# Mutating a nanobody against an SCP2 domain-containing protein

The target was an SCP2 domain-containing protein from Candidatus Bathyarchaeota.

Target sequence: MALIKTPKEFFEKILPKRFNPDKAKNIDIIVNIEILGKNGGRWVVIIKNKELKIKEMEHNSPSISLKINEKDYLDIINGKLGGEEAFFSGKIKFKGNISQALRLKDSGLF

Starting nanobody, numbered sequentially: DVQLQASGGGSVQAGGSLRLSCVASQNLDDFQILGWYRQVPGSQRERVALIMQDYKKYAGSVEGRFTISRDNAKNSIYLQMNNLKPEDSAVYYCRAIGDDDYWGQGTQVTVSS

Computed backbone of the complex, before any changes:
């Protein structure tokens, strides 16, 4: 399986294909994701009414916000670094309600 | 500059209890993650318990026996250790993760058979 090279490739091509609407019944969430680095940027992931929307922007009223450097993010999405490990080691800077983040993590949506 | 001062270690017989304390030099709400780790000589530090907001996570080997808690008024986190076993013997370190990663100096826990 080829490695994902950039965050933009992940948000535009990979993440939408992984979305499982059958698992989204009770999930309404807005996630701002800021990735620092050469190929970084700001994305918002919106899940509402079993639909996924991903845009290259920053939402004004997110449920949670994440900030992470590009290398660590690519390592997570390529399976070289566990997401939980990255979070508890402080590589992911987090704002928002941890319970909402855990519901999203445990949902099986992607 | 953040200082963490750990205390409460000591010697106890198996089945006993100890309570560890860690006092931070600033408000605990300045940190994303607070926790306790332990290390025996020759091994890596292992995660024992973490607290973030109202979320707590424990190592499987201590779940049900150890409880992490915090008191923001005292800038303190605690680890209540019940039903201690010889394999719980280690130096215990508190940790605070915010913009930077801070460690306490450690406190020795020794559990005798």
């Amino acid at each position: 399986m080829a490695l994902i090279k950039t965050p933009k490739e992940f948000f535009e091509k990979i993440l939408p294909k992984r979305f499982n609407p059958d698992k989204a019944k009770n999930i309404d969430i807005i996630v701002n994701i800021e990735i620092l680095g050469k190929n970084g940027g700001r994305w918002v992931v919106i899940i509402k009414n079993k639909e996924l929307k991903i845009k290259e922007m920053e939402h004004n009223s997110p449920s949670i916000s994440l900030k992470i450097n590009e290398k660590d993010y690519l390592d997570i999405i390529n399976g070289k670094l566990g997401g939980e490990e990255a979070f508890f080691s402080g590589k992911i800077k987090f704002k928002g309600n941890i319970s909402q983040a855990l519901r999203l993590k445990d949902s099986g949506l992607f | 500059d953040v200082q963490l001062q750990a205390s409460g270690g000591g010697s106890v017989q198996a089945g006993g209890s100890l309570r560890l304390s860690c006092v931070a030099s600033q408000n605990l709400d300045d940190f994303q993650i607070l926790g306790w780790y332990r290390q025996v000589p020759g091994s890596q530090r292992e995660r024992v318990a973490l607290i973030m907001q109202d979320y707590k996570k424990y190592a499987g080997s201590v779940e049900g026996r150890f409880t992490i808690s915090r008191d923001n008024a005292k800038n303190s986190i605690y680890l209540q250790m019940n039903n201690l076993k010889p394999e719980d013997s280690a130096v215990y370190y508190c940790r605070a993760i915010g913009d930077d990663d801070y460690w306490g100096q450690g406190t020795q826990v020794t559990v005798s058979s």

All structures and outcomes here were predicted computationally, and none was tested by experiment.

## Serine in place of Asp101

The model suggested that serine in place of Asp101 left affinity about where it was. Neither side chain at this CDR3 position kept contact with the target. The starting design remained the template for further mutations.

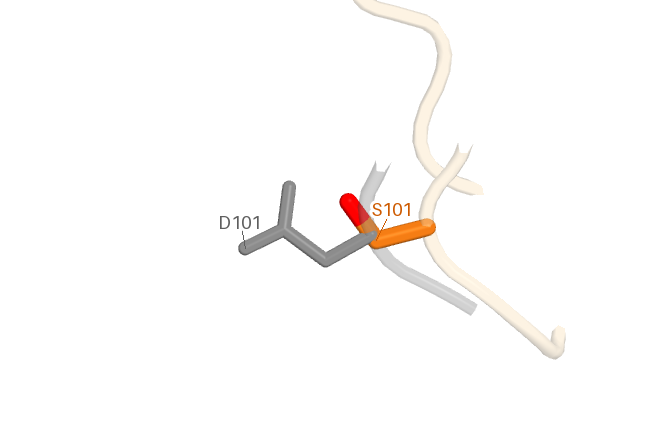
Serine in place of Asp101, old side chain gray and new orange; target residues, blue elsewhere, are too distant to appear. Only one of the repeated predictions is pictured each time, with dashes for its possible hydrogen bonds; the text follows the consensus of the predictions, so the two can differ.

## Serine in place of Asp29, tryptophan in place of Tyr55

With these mutations, predicted binding was poorer. In CDR2, Tyr55 had rested against target Phe88, Ile98 and Leu102; tryptophan lost Ile98, although binder Arg95 gained a hydrogen bond to the target's Ser89 backbone. Position 29 in CDR1 made no lasting contact, but its contribution could not be separated.

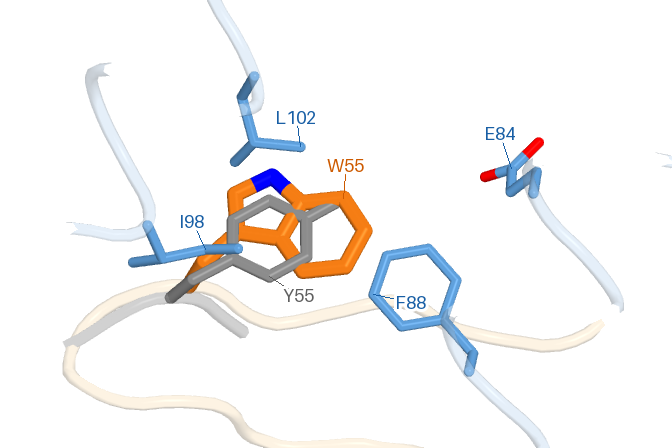
Tryptophan in place of Tyr55, with target Phe88, Ile98 and Leu102.

## Histidine in place of Lys57, proline in place of Arg95

This variant was predicted to underperform the template. Histidine in CDR2 kept lysine's contact with target Phe88 but lost its salt bridge to Glu84, while binder Arg47 gained one to target Glu85. Proline removed CDR3's slight contacts with target Phe88 and Ser89 and may also have strained the backbone.

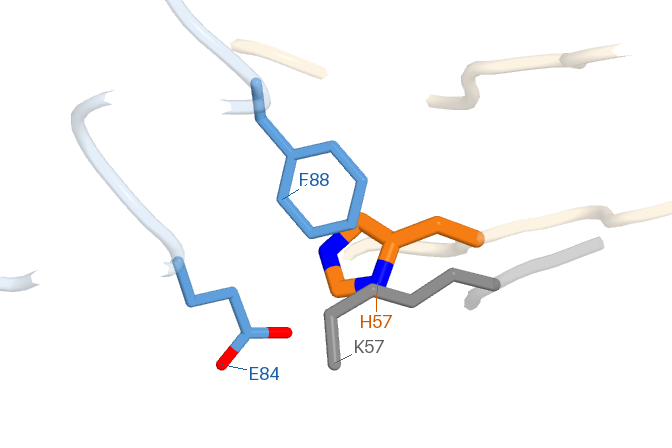
Histidine in place of Lys57, with target Glu84 and Phe88.

## Aspartate in place of Tyr55

The model suggested that aspartate in place of Tyr55 left affinity far lower. The binder could no longer be placed reliably. A short, charged side chain probably suited the hydrophobic patch of target Phe88, Ile98 and Leu102 much less than an aromatic ring.

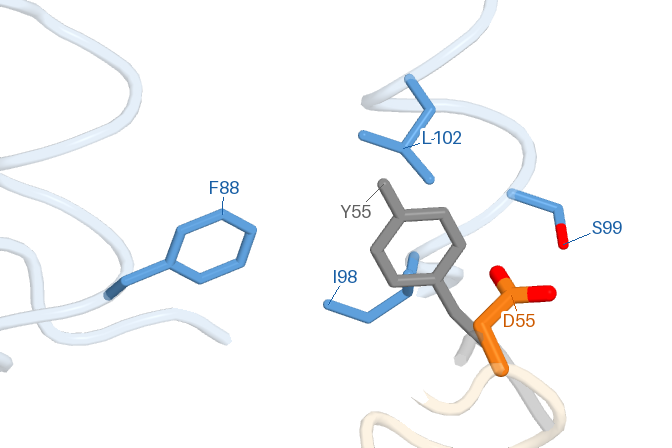
Aspartate in place of Tyr55, with target Phe88, Ile98 and Leu102.

## Isoleucine in place of Met52, valine in place of Ile97

With these mutations, predicted binding was better, and the variant became the template. In CDR2, Met52 had touched target Phe87 and Ile98; isoleucine met Phe88, Phe94 and Ile98, perhaps fitting more snugly with its stiffer, branched shape. Val97 in CDR3, like its predecessor, only grazed the target, and binder Arg95 gained a hydrogen bond to the target's Ser89 backbone. Neither mutation was tested alone.

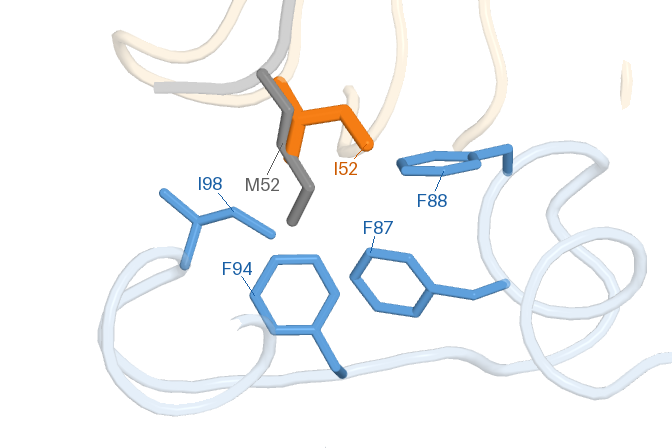
Isoleucine in place of Met52, with target Phe87, Phe88, Phe94 and Ile98.

## Leucine in place of Ile52, phenylalanine in place of Asp54

This variant was predicted to fall far short of the template. Ile52 had sat against three hydrophobic target residues, whereas nearby Asp54 had only brushed target Ile98. No dependable complex emerged, so the contacts could not show which mutation was responsible.

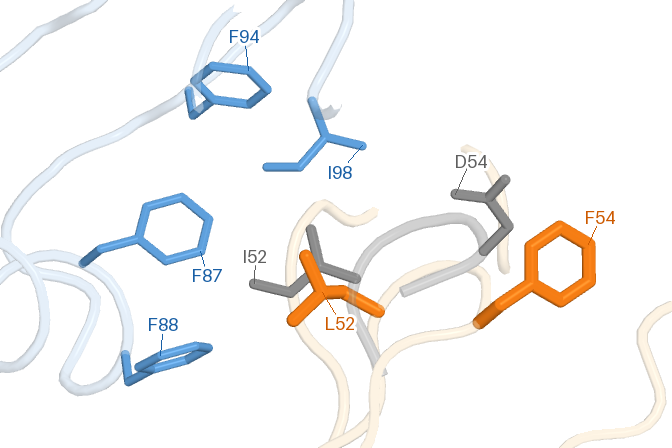
Leucine in place of Ile52 and phenylalanine in place of Asp54, with target Phe88, Phe94 and Ile98.

## Phenylalanine in place of Ile52, asparagine in place of Val97

The model suggested that this pair lowered affinity. Phenylalanine traded target Phe88 for Phe87, which binder Gln32 and Ile33 now also touched, so the larger ring may have shifted the fit. Asn97 kept valine's faint contacts with target Gly90 and Lys93.

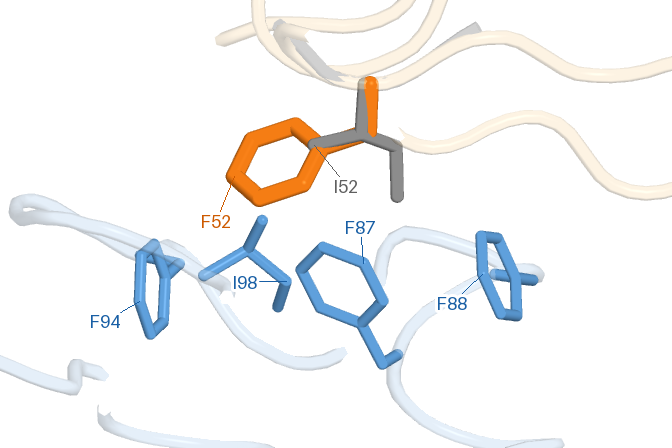
Phenylalanine in place of Ile52, with target Phe87, Phe88, Phe94 and Ile98.

## Leucine in place of Ile52, proline in place of Lys57

With both mutations, binding was expected to be poorer. Leucine, which branches farther from the backbone than isoleucine, touched target Phe87 and Phe88 but lost Phe94 and Ile98. Proline gave up the salt bridge to target Glu84 while staying against Phe88, where binder Arg47 joined it.

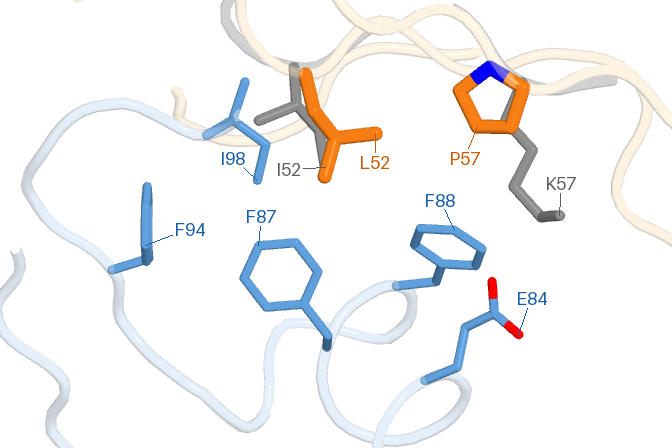
Leucine in place of Ile52 and proline in place of Lys57, with target Glu84, Phe87, Phe88, Phe94 and Ile98.

## Tyrosine in place of Gln53

Carrying this CDR2 mutation, the binder was predicted to underperform the template by a wide margin. Glutamine had hydrogen-bonded to the backbone of target Gly96 and Ile98 and leaned against Ile98. Tyrosine touched only target Phe94, apparently a poor substitute for an amide able to both donate and accept hydrogen bonds.

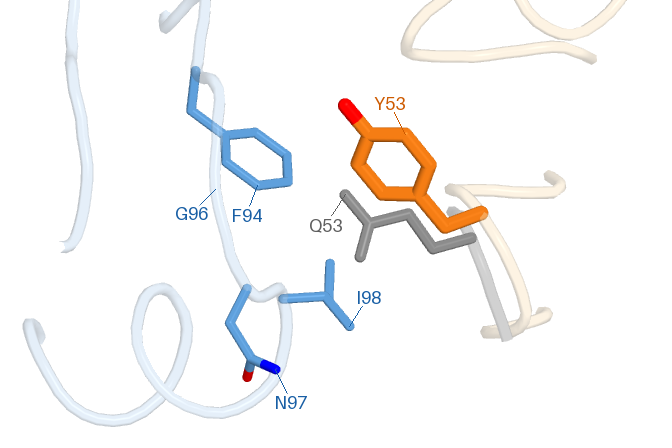
Tyrosine in place of Gln53, with target Phe94, Gly96 and Ile98.

## Isoleucine in place of Leu28, phenylalanine in place of Ile52

The model suggested that these mutations left affinity lower than before. Phenylalanine met target Phe87 and Ile98 but lost Phe88 and Phe94, and binder Gln32 lost contact with target Lys93. Position 28 in CDR1 stayed off the interface, making the bulky ring the likelier cause.

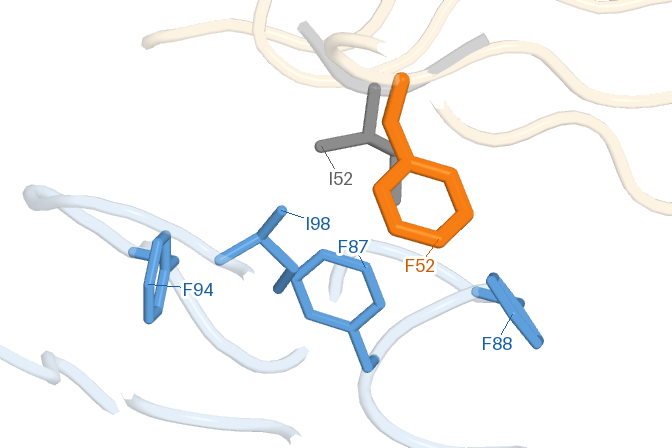
Phenylalanine in place of Ile52, with target Phe87, Phe88, Phe94 and Ile98.

## Proline in place of Lys57

With this mutation alone, predicted binding was comparable, and the template was unchanged. Proline kept target Phe88 and lost the Glu84 salt bridge, while binder Gln32 stopped packing against target Phe94. New contacts from binder Arg47 and Arg95 around target Phe88 and Ser89 may have compensated. The salt bridge thus looked dispensable, implicating Leu52 in the earlier leucine and proline variant.

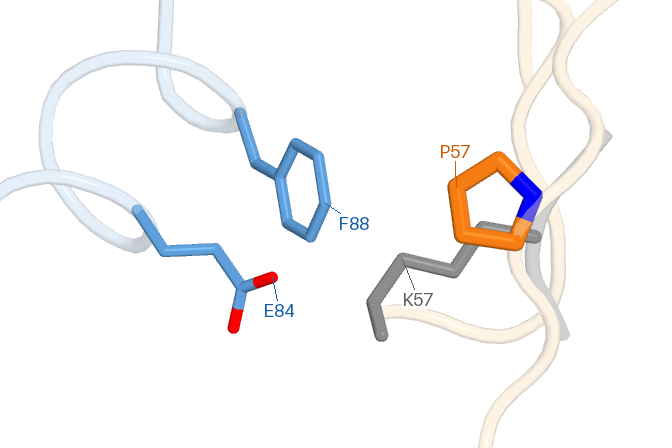
Proline in place of Lys57, with target Glu84 and Phe88.

## Methionine in place of Ile52, tryptophan in place of Tyr55

This variant was predicted to underperform the template. Methionine exchanged target Phe88 for Phe87, while tryptophan kept all of tyrosine's partners. The hydrogen bond from binder Arg95 moved from the backbone of target Ser89 to that of Phe88. Losing isoleucine's fit was a plausible cause, though it was not isolated.

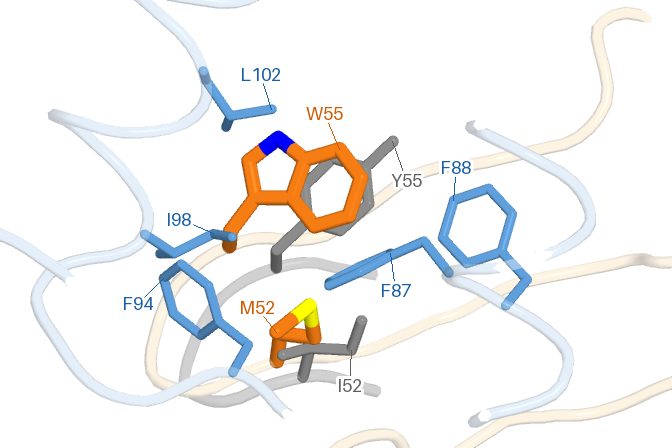
Methionine in place of Ile52 and tryptophan in place of Tyr55, with target Phe87, Phe88, Ile98 and Leu102.

## Asparagine in place of Tyr55, glutamine in place of Lys57

The model suggested that this pair left affinity far lower. It found no reliable binding arrangement. Since position 57 had tolerated proline, the likelier problem was a small polar amide replacing the ring that covered target Phe88, Ile98 and Leu102.

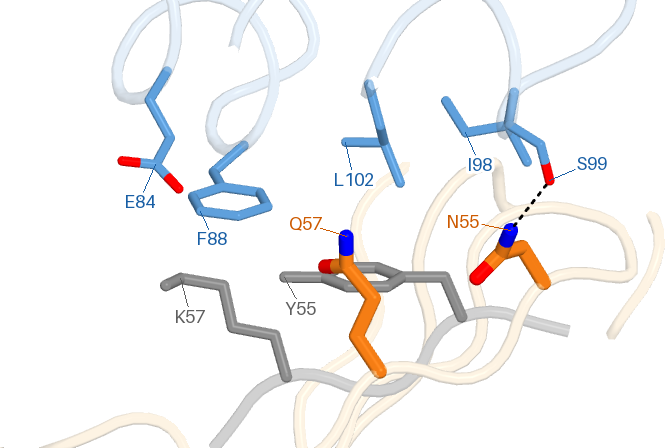
Asparagine in place of Tyr55 and glutamine in place of Lys57, with target Glu84, Phe88, Ile98 and Leu102.

## Aspartate in place of Ile52, leucine in place of Tyr55

With these mutations, binding was expected to be far poorer. The binder's placement became uncertain. Burying aspartate's charge among target Phe88, Phe94 and Ile98 would probably have been costly, and leucine lacked tyrosine's broad aromatic face.

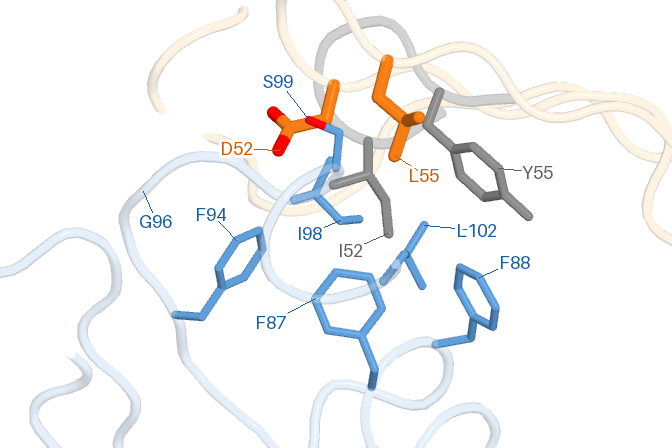
Aspartate in place of Ile52 and leucine in place of Tyr55, with target Phe88, Phe94, Ile98 and Leu102.

## Valine in place of Ile33

With this CDR1 mutation, the binder was predicted to outperform the template, and replaced it. Isoleucine had rested on target Phe88; valine, one carbon smaller, met Phe87. The binder lost Gln32's contact with target Lys93, Lys57's salt bridge and Arg95's hydrogen bond to target Ser89. The smaller side chain may have let the surfaces settle together, but the contacts alone did not explain the gain.

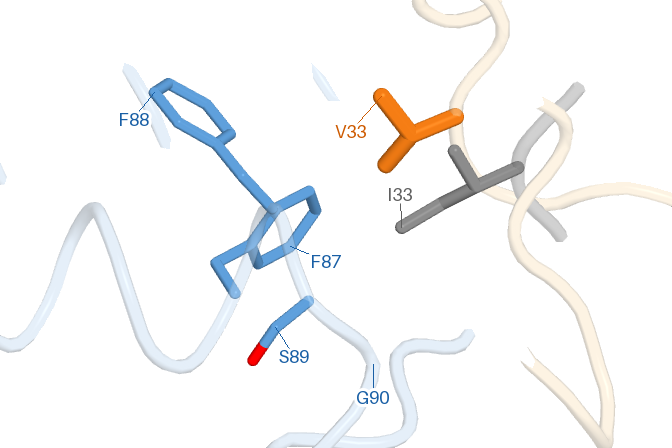
Valine in place of Ile33, with target Phe87, Phe88, Ser89 and Gly90.

## Isoleucine in place of Leu28, tryptophan in place of Tyr55

The model suggested that this pair raised affinity, and both mutations were carried forward. In the Val33 template, Tyr55 had packed only against target Leu102; the larger tryptophan reached Phe88 too. Position 28 still made no lasting contact. Both mutations had appeared in poorer variants, so any benefit from either probably depended on the surrounding residues.

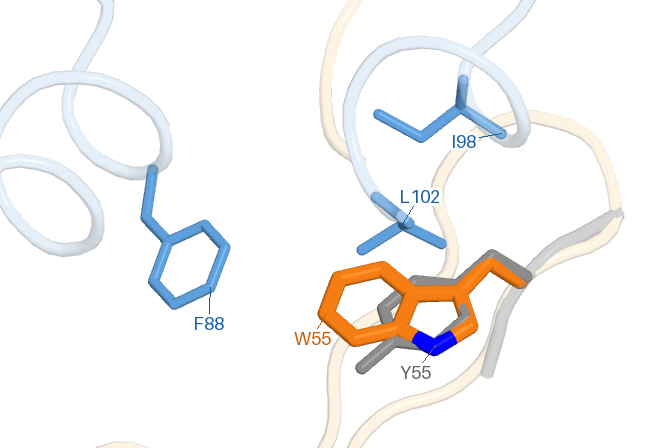
Tryptophan in place of Tyr55, with target Phe88, Ile98 and Leu102.

## Phenylalanine in place of Ile52, tyrosine in place of Trp55

With these mutations, predicted binding was far poorer. In this template Ile52 had touched target Phe87, Phe88 and Ile98; phenylalanine gained Phe94 but again lost Phe88. Tyrosine kept tryptophan's partners, and binder Lys57 regained its salt bridge to target Glu84. Extra bulk at 52 and a smaller ring at 55 may both have contributed.

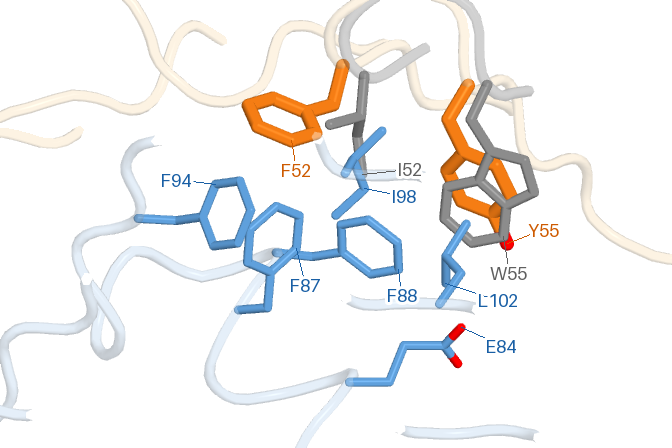
Phenylalanine in place of Ile52 and tyrosine in place of Trp55, with target Phe87, Phe88, Phe94 and Leu102.

## The final design and what the predictions favored

The best design carried Ile28, Val33, Ile52, Trp55 and Val97. It was predicted to bind far better than the starting nanobody, with a confidently modelled interface.

Final sequence: DVQLQASGGGSVQAGGSLRLSCVASQNIDDFQVLGWYRQVPGSQRERVALIIQDWKKYAGSVEGRFTISRDNAKNSIYLQMNNLKPEDSAVYYCRAVGDDDYWGQGTQVTVSS

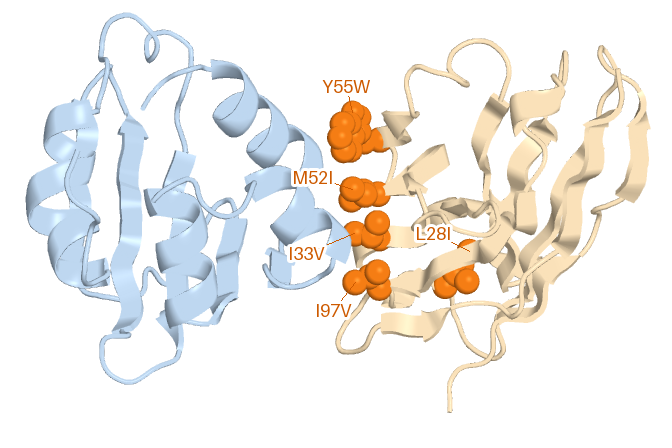
The final complex, target pale blue and binder pale orange, with side chains that differ from the start as orange spheres.

The predictions favored hydrophobic cover for the target's helical residues Phe87, Phe88, Ile98 and Leu102. On the binder, that meant a small valine at 33, isoleucine at 52 and an aromatic ring at 55, with tryptophan favored alongside Val33 and Ile28. Binder Leu50, Lys57 and framework Arg47 also lay against target Phe88.

Polar contacts complemented this patch. Binder Gln32 hydrogen-bonded to the target backbone at Phe87, Ile92 and Phe94, and Gln53 did so at Gly96 and Ile98. The backbone of binder Gly98 bonded to target Lys93, and binder Arg47 paired with target Glu85. Of these four binder positions, only 53 was varied.

The predictions argued against small polar or charged residues at 55 and against tyrosine in place of Gln53, and every variant that replaced Ile52 fared worse. They favored preserving close hydrophobic packing and the glutamine hydrogen bonds over keeping the salt bridge to target Glu84.